The starting design is a 114-residue nanobody that sits against the bacterial toxin HicA, reaching it with all three CDR loops and part of its framework. Every structure and binding outcome described here is computed, and none has been measured.

Target sequence: MTSFKPKEVVKILRKLGFTEKRQKGSHLIMYNPNSNITIPVPMHSKDLKKGLLKGIIKDAESTEKEFLKLK

Starting binder sequence: QVQLQESGGGLVQAGGSLRLSCAASGSTSGIDLMGWYRQAPGKQREFVAISGDGDAEYAGSVKGRFTISRDNAKNTVYLQMNSLEPEDTAVYYCNVLDPDDQYWGQGTQVTVSA

The two are predicted to dock like this:
């Protein structure tokens, strides 16, 4: 799986219809008002761990290929 | 490295209340957020509530009816569910986040009868 940084994930989620709702602790809460999906994204400078990234992609109802395309 | 144990689920009539608990153990010093998601049969898992230090975020469908709270000394998060409706029927999952990872419990069933 290709590596993604938190800011790249936030950008991709915005392209998928998510908006930035609120920062809580070290996480940015992303929300899609059309699907009512909420996804916390950790906001640090390093690559996201693969397990966490897979969970975010699944929660976004997306695929790794779609994330790569939108990167 | 973090283990989660949910409790407090069960069967309740519409309009009733339940209180869910989730205790975290193991490598708990890095825990940032604790929260709840739920999954109804045939639906994708959905966000319910998440608590940071001193504040909370709720899904619109539960706002005003559900209250999340934390006991940081016990590494435990609670979900007080009031005015329950049949649409709240789901398996409720505890969710814990540190800056690098997230962890999930096994789930506890909540069933709200008409």
């Amino acid at each position: 799986m290709t590596s993604f940084k938190p800011k790249e994930v936030v950008k991709i989620l915005r392209k998928l219809g998510f908006t930035e709702k609120r920062q809580k602790g070290s996480h940015l809460i992303m929300y899609n008002p059309n699907s009512n999906i909420t996804i916390p994204v950790p906001m640090h400078s390093k690559d996201l761990k693969k397990g966490l990234l897979k969970g975010i992609i699944k929660d976004a109802e997306s695929t790794e290929k779609e994330f790569l395309k939108l990167k | 490295q973090v283990q989660l144990q949910e409790s407090g689920g069960g069967l309740v009539q519409a309009g009733g209340s339940l209180r869910l608990s989730c205790a975290a153990s193991g490598s708990t010093s890095g825990i940032d957020l604790m929260g709840w998601y739920r999954q109804a049969p045939g639906k994708q898992r959905e966000f319910v509530a998440i608590s940071g230090d001193g504040d909370a975020e709720y899904a619109g469908s539960v706002k005003g009816r559900f209250t999340i709270s934390r006991d940081n000394a016990k590494n435990t998060v609670y979900l007080q569910m009031n005015s329950l409706e049949p649409e709240d029927t789901a398996v409720y999952y505890c969710n814990v986040l540190d800056p690098d990872d997230q962890y999930w419990g096994q789930g506890t069933q909540v069933t709200v009868s008409a």

Residues are numbered sequentially along each chain, without an antibody scheme. In the binder's CDR1, D32 and L33 meet the target segment from K24 to H27, while D55 and E57 of CDR2 face a basic patch formed by target K21, R22 and K24. CDR3 runs past target H27, P40 and H44 towards K49 and L52, and the framework touches target T38, D59 and E61. Each round applies swaps to the baseline, meaning the best binder so far, and is judged against it.

Round 1 tries E57D + L97Q: predicted binding holds steady versus the baseline. The shorter acid at binder position 57 keeps its salt bridge to target R22 and exchanges the one to K21 for one to K24. Binder Q97 still rests on target P40 and now hydrogen-bonds to H27, where leucine only packed. These exchanges bring no clear net benefit, so the starting design stays.

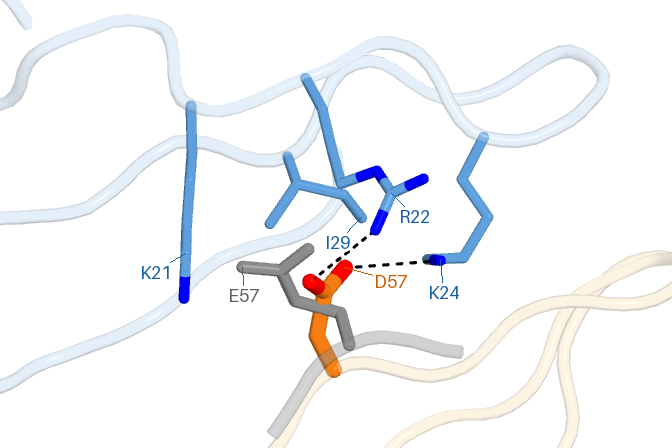
E57D is shown with the old side chain in gray, the new one in orange, and target K21, R22, K24 and I29 in blue. Only one of the repeated predictions is pictured each time, with dashes for its possible hydrogen bonds; only those that persist from model to model count as bonds in the text.

When D32I + I50P is introduced in round 2, binding is predicted to weaken. The variant has no reliable placement, so its contacts are unknown. Isoleucine cannot make the side-chain hydrogen bonds that binder D32 forms with target S26 and H27, and proline may distort CDR2. Either swap could be responsible.

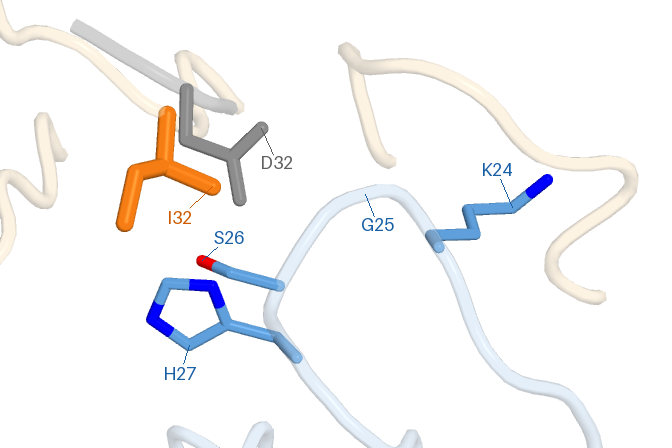
D32I, laid onto the earlier design's pose, is shown beside target K24, G25, S26 and H27.

In round 3, E57D + D98T is a predicted gain for binding, and both swaps enter the baseline. Binder D57 now forms salt bridges with target K21, R22 and K24 together, which suggests that the shorter acid can sit well within this basic patch. Binder T98 keeps the backbone hydrogen bond to target H27. Because E57D also appeared in the neutral first round, its partner seems to matter, although the contacts at position 98 do not show why.

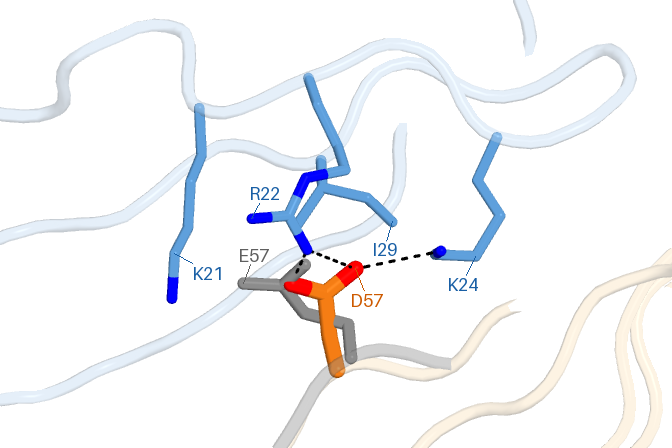
E57D is shown among target K21, R22, K24 and I29.

Under the D32T + A56T variant of round 4, interaction with the target is expected to be strongly disfavoured. No dependable bound arrangement emerges. Threonine lacks the carboxylate that binder D32 presents to target S26 and H27, a plausible cost, but added bulk at binder A56, which only grazes target R22 and K24, may also contribute.

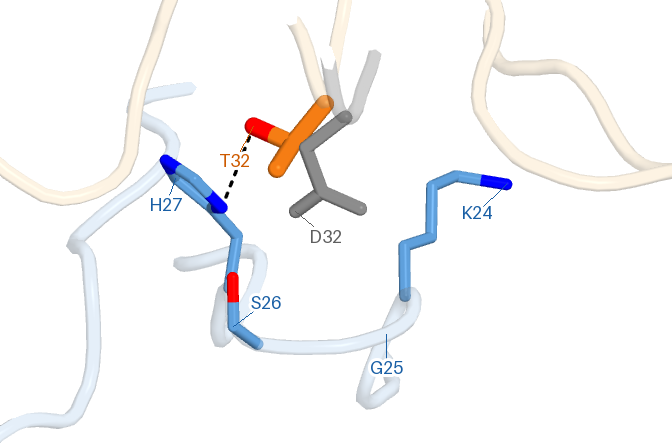
D32T is shown next to the target segment from K24 to H27.

Following I50A + P99L in round 5, modelled binding is reduced, and the binder's position becomes uncertain. Alanine removes most of the side chain that binder I50 lays against target K24 and P40. Binder P99 bonds to target H44 through the backbone, so replacing its rigid ring may loosen a useful CDR3 shape.

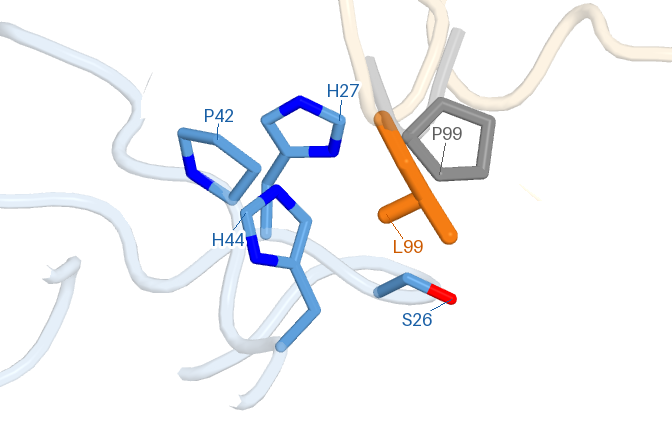
P99L is shown with target S26, H27, P42 and H44.

Round 6 tries D32H + D57F: predicted binding deteriorates sharply versus the baseline. The complex cannot be modelled with confidence. Two acids disappear together, one that hydrogen-bonds to target S26 and H27 and one that pairs with target K21, R22 and K24. A phenyl ring offers that basic patch no countercharge, which probably accounts for part of the loss.

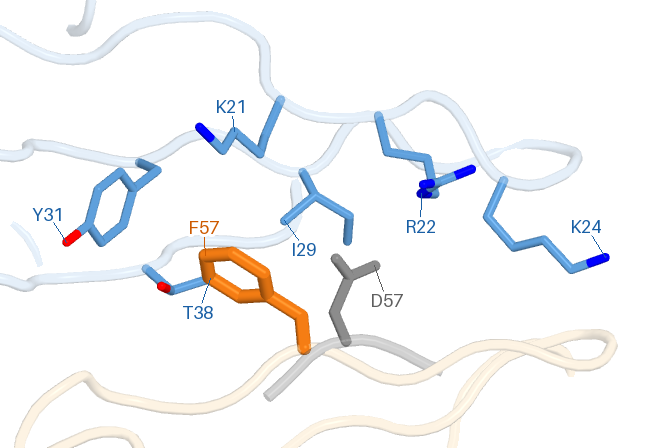
D57F is shown with nearby target residues, including K21, R22, K24 and Y31.

If the binder takes D32K + D55S, as in round 7, binding is expected to weaken greatly. No trustworthy pose is found. Lysine reverses the charge beside target S26 and H27, and serine gives up the salt bridge to target K24. Both swaps make the binder more positive, which is likely to suit this lysine-rich surface poorly.

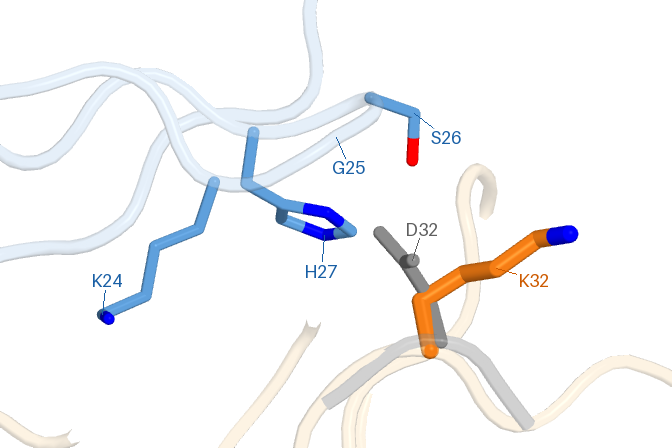
D32K is shown alongside target K24, G25, S26 and H27.

In round 8, D32E + D100Y is a computed gain for binding, and the pair is carried forward. Binder E32 preserves the hydrogen bonds to target S26 and H27, so the site appears to accept a longer side chain that is still an acid. At binder position 100, contact moves from target K49 to H44, against which the tyrosine packs, while the backbone bond from binder P99 to H44 is lost. The benefit cannot be assigned to either swap alone.

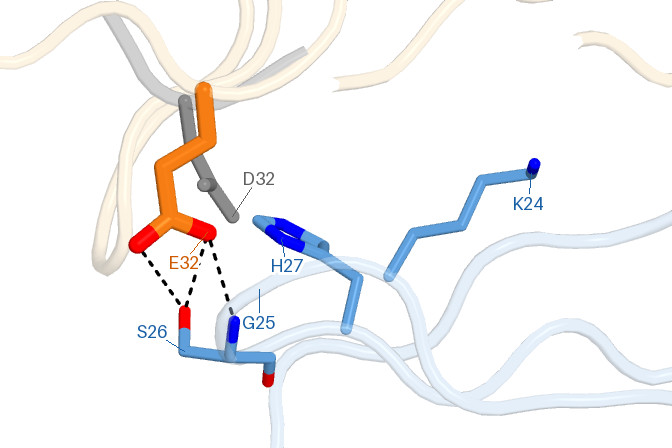
D32E is shown facing target K24, G25, S26 and H27.

With L33D + D55G in round 9, the modelled interaction is strongly disfavoured. The variant finds no convincing position on the target. In the baseline, binder L33 lies against target K24 and H27, and binder D55 pairs with K24. Placing a charge at a nonpolar contact while deleting a nearby salt bridge could undermine both holds on that lysine.

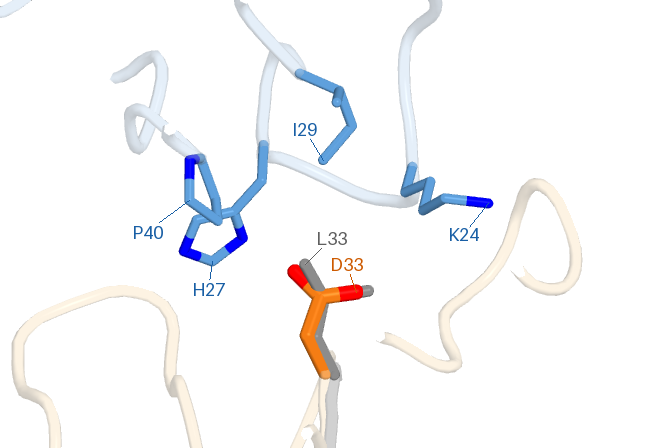
L33D, superimposed on the earlier design's pose, is shown with target K24, H27, I29 and P40.

Following D57N + Y100D in round 10, predicted binding is greatly reduced. Asparagine is about the size of aspartate but neutral, and the salt bridges from binder position 57 to target K21, R22 and K24 give way to a hydrogen bond with R22. Binder position 100 meanwhile leaves target H44 and returns to K49. The lost charge pairing is a likely cause, possibly compounded by the lost ring.

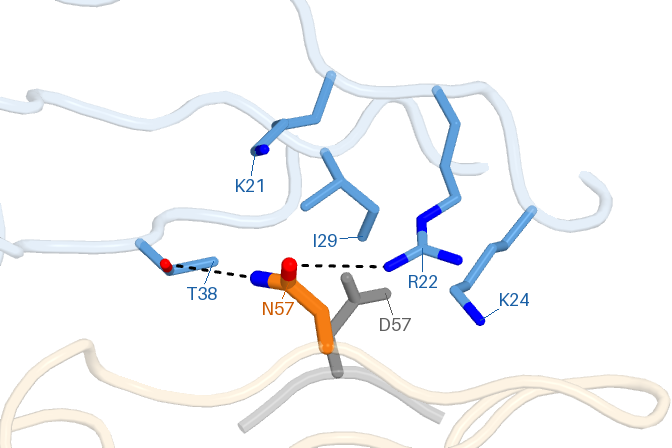
D57N is shown near target K21, R22, K24, I29 and T38.

Round 11 tries D55I + D57N: computed binding falls far below the baseline. The bound geometry is too uncertain to read. Both CDR2 acids that pair with the target's basic patch are neutralised, so the result is consistent with a need for negative charge on this loop.

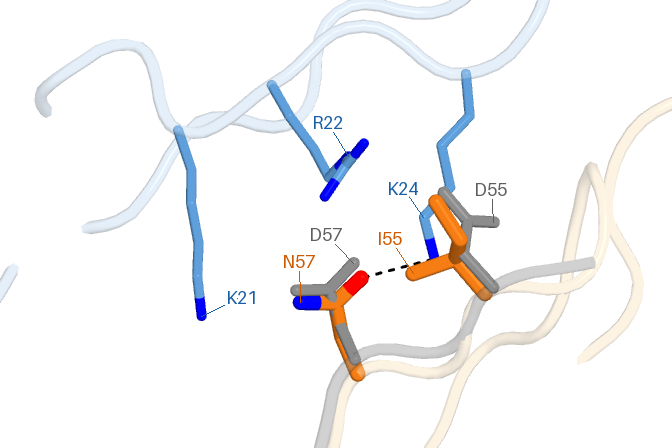
D55I + D57N is shown opposite target K21, R22 and K24.

When P99Y + Y100N is introduced in round 12, binding is predicted to weaken. The tyrosine in effect moves back one place in CDR3. Binder Y99 takes over the packing against target H44, which proline only brushed, while binder N100 hardly reaches target K49 and L52. An aromatic contact with H44 therefore seems insufficient in itself, and the loop shape set by proline may matter too.

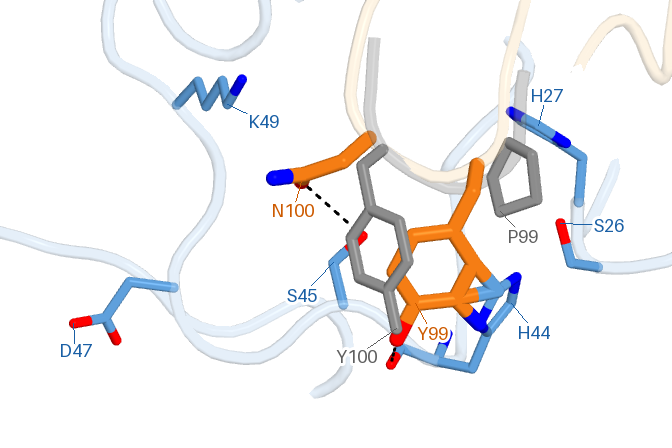
P99Y + Y100N is shown with surrounding target residues, including H27, H44 and K49.

In round 13, D57E + Y100D is a predicted loss for binding. Binder E57 keeps a salt bridge only to target K21, and binder D100 makes little contact, although P99 regains its backbone bond to target H44. This variant differs from that of round 10 only at position 57, and its milder loss suggests that an acid of the longer length serves better there than a neutral amide.

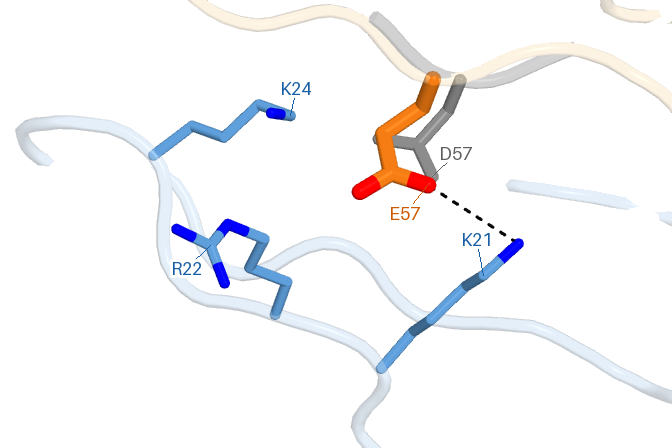
D57E is shown beside target K21, R22 and K24.

Under the L97Q + Q102R variant of round 14, interaction with the target is predicted to be favoured, and this becomes the baseline. Binder R102 retains the packing against target L52 and adds a hydrogen bond to the backbone of target P40 and a salt bridge to D59. Binder Q97 stays on target P40 but leaves H27, and binder L33 now reaches P40 as well. Arginine's length and charge offer an appealing explanation, especially as L97Q was earlier part of a neutral pair, but Q102R is not tested alone.

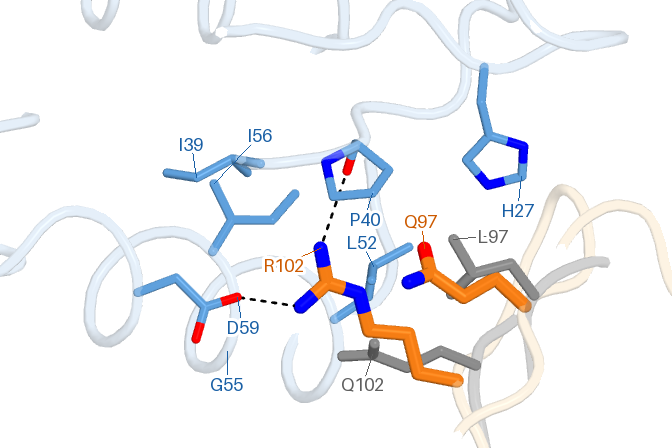
L97Q + Q102R is shown with target residues including H27, P40, L52 and D59.

Following L33T + Q97V in round 15, modelled binding is greatly reduced, with no well-defined pose. Both binder positions touch target P40 in the baseline, and L33 also covers target K24 and H27. The shorter, beta-branched replacements may be unable to span this shared surface.

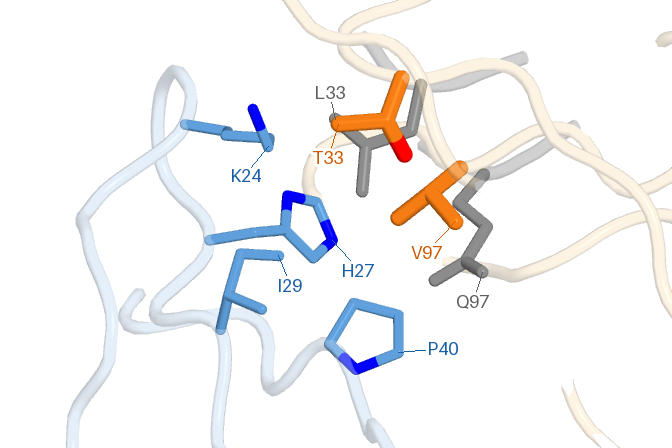
L33T + Q97V is shown against target K24, H27, I29 and P40.

Round 16 tries L33A + Q97L: predicted binding deteriorates steeply versus the baseline. Binder A33 makes no lasting contact with the target, whereas binder L97 lies against target H27 and P40. The salt bridge from binder R102 to target D59 also disappears. Since earlier baselines carried leucine at 97, the truncation at 33 is the likelier cause.

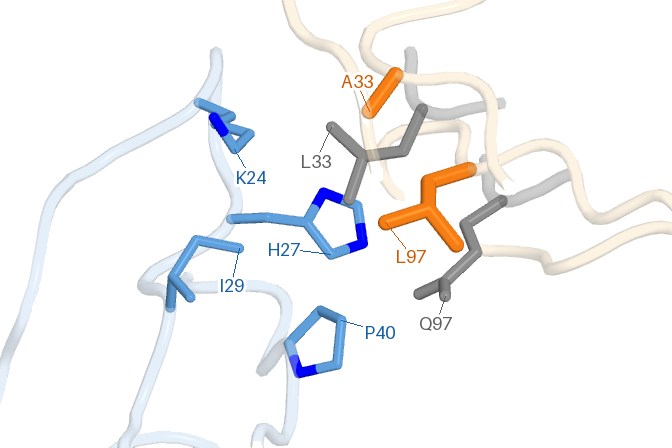
L33A + Q97L is shown with target K24, H27, I29 and P40.

If the binder takes L33F + P99M, as in round 17, binding is expected to weaken greatly. Binder F33 keeps target K24 and H27 but trades P40 for I29, and binder M99 packs against target H44 in place of the backbone bond. Binder T98 also loses its backbone bond to target H27. The larger side chains may shift the loops, although these contact changes do not fully explain so large a loss.

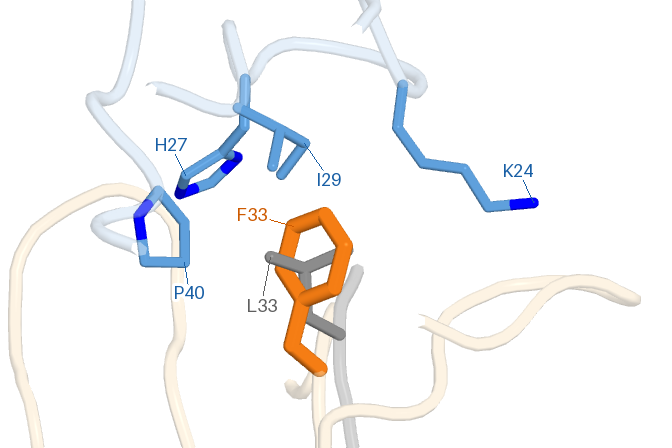
L33F is shown among target K24, H27, I29 and P40.

The best design overall is the baseline set in round 14, which carries D32E + E57D + L97Q + D98T + D100Y + Q102R. It is predicted to bind far better than the starting design, and its interface is modelled with moderate confidence.

Final binder sequence: QVQLQESGGGLVQAGGSLRLSCAASGSTSGIELMGWYRQAPGKQREFVAISGDGDADYAGSVKGRFTISRDNAKNTVYLQMNSLEPEDTAVYYCNVQTPYDRYWGQGTQVTVSA

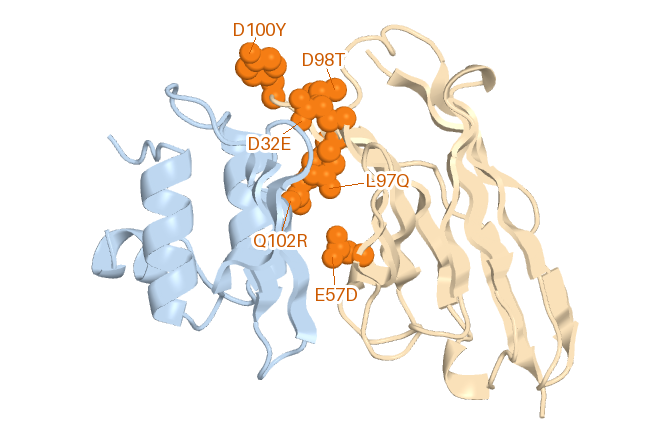
The whole final complex is shown with the target in pale blue, the binder in pale orange, and the side chains that differ from the start as orange spheres.

Against this face of HicA, the predictions favour acids in CDR1 and CDR2 around a nonpolar contact, though paired swaps make each single-position preference an inference. Binder position 57 is best served by aspartate, which engages target K21, R22 and K24, with binder D55 retained beside K24. Position 32 calls for a carboxylate, glutamate in the best design, to hydrogen-bond with target S26 and H27. At position 33, leucine fits against target K24, H27 and P40, and every variant with a smaller, charged or aromatic replacement fares much worse.

In CDR3, the favoured arrangement has binder Q97 on target P40, T98 and P99 making backbone bonds to target H27 and H44, Y100 packed against H44, and D101 paired with target K49. Positive charge finds a place at binder R102, where it can reach target D59. The unchanged framework residues Q44 and F47 add contacts with target K58 and T38. The predictions argue against neutralising the acids at binder positions 32, 55 and 57, reversing the charge at 32, resizing L33, or replacing I50 or P99.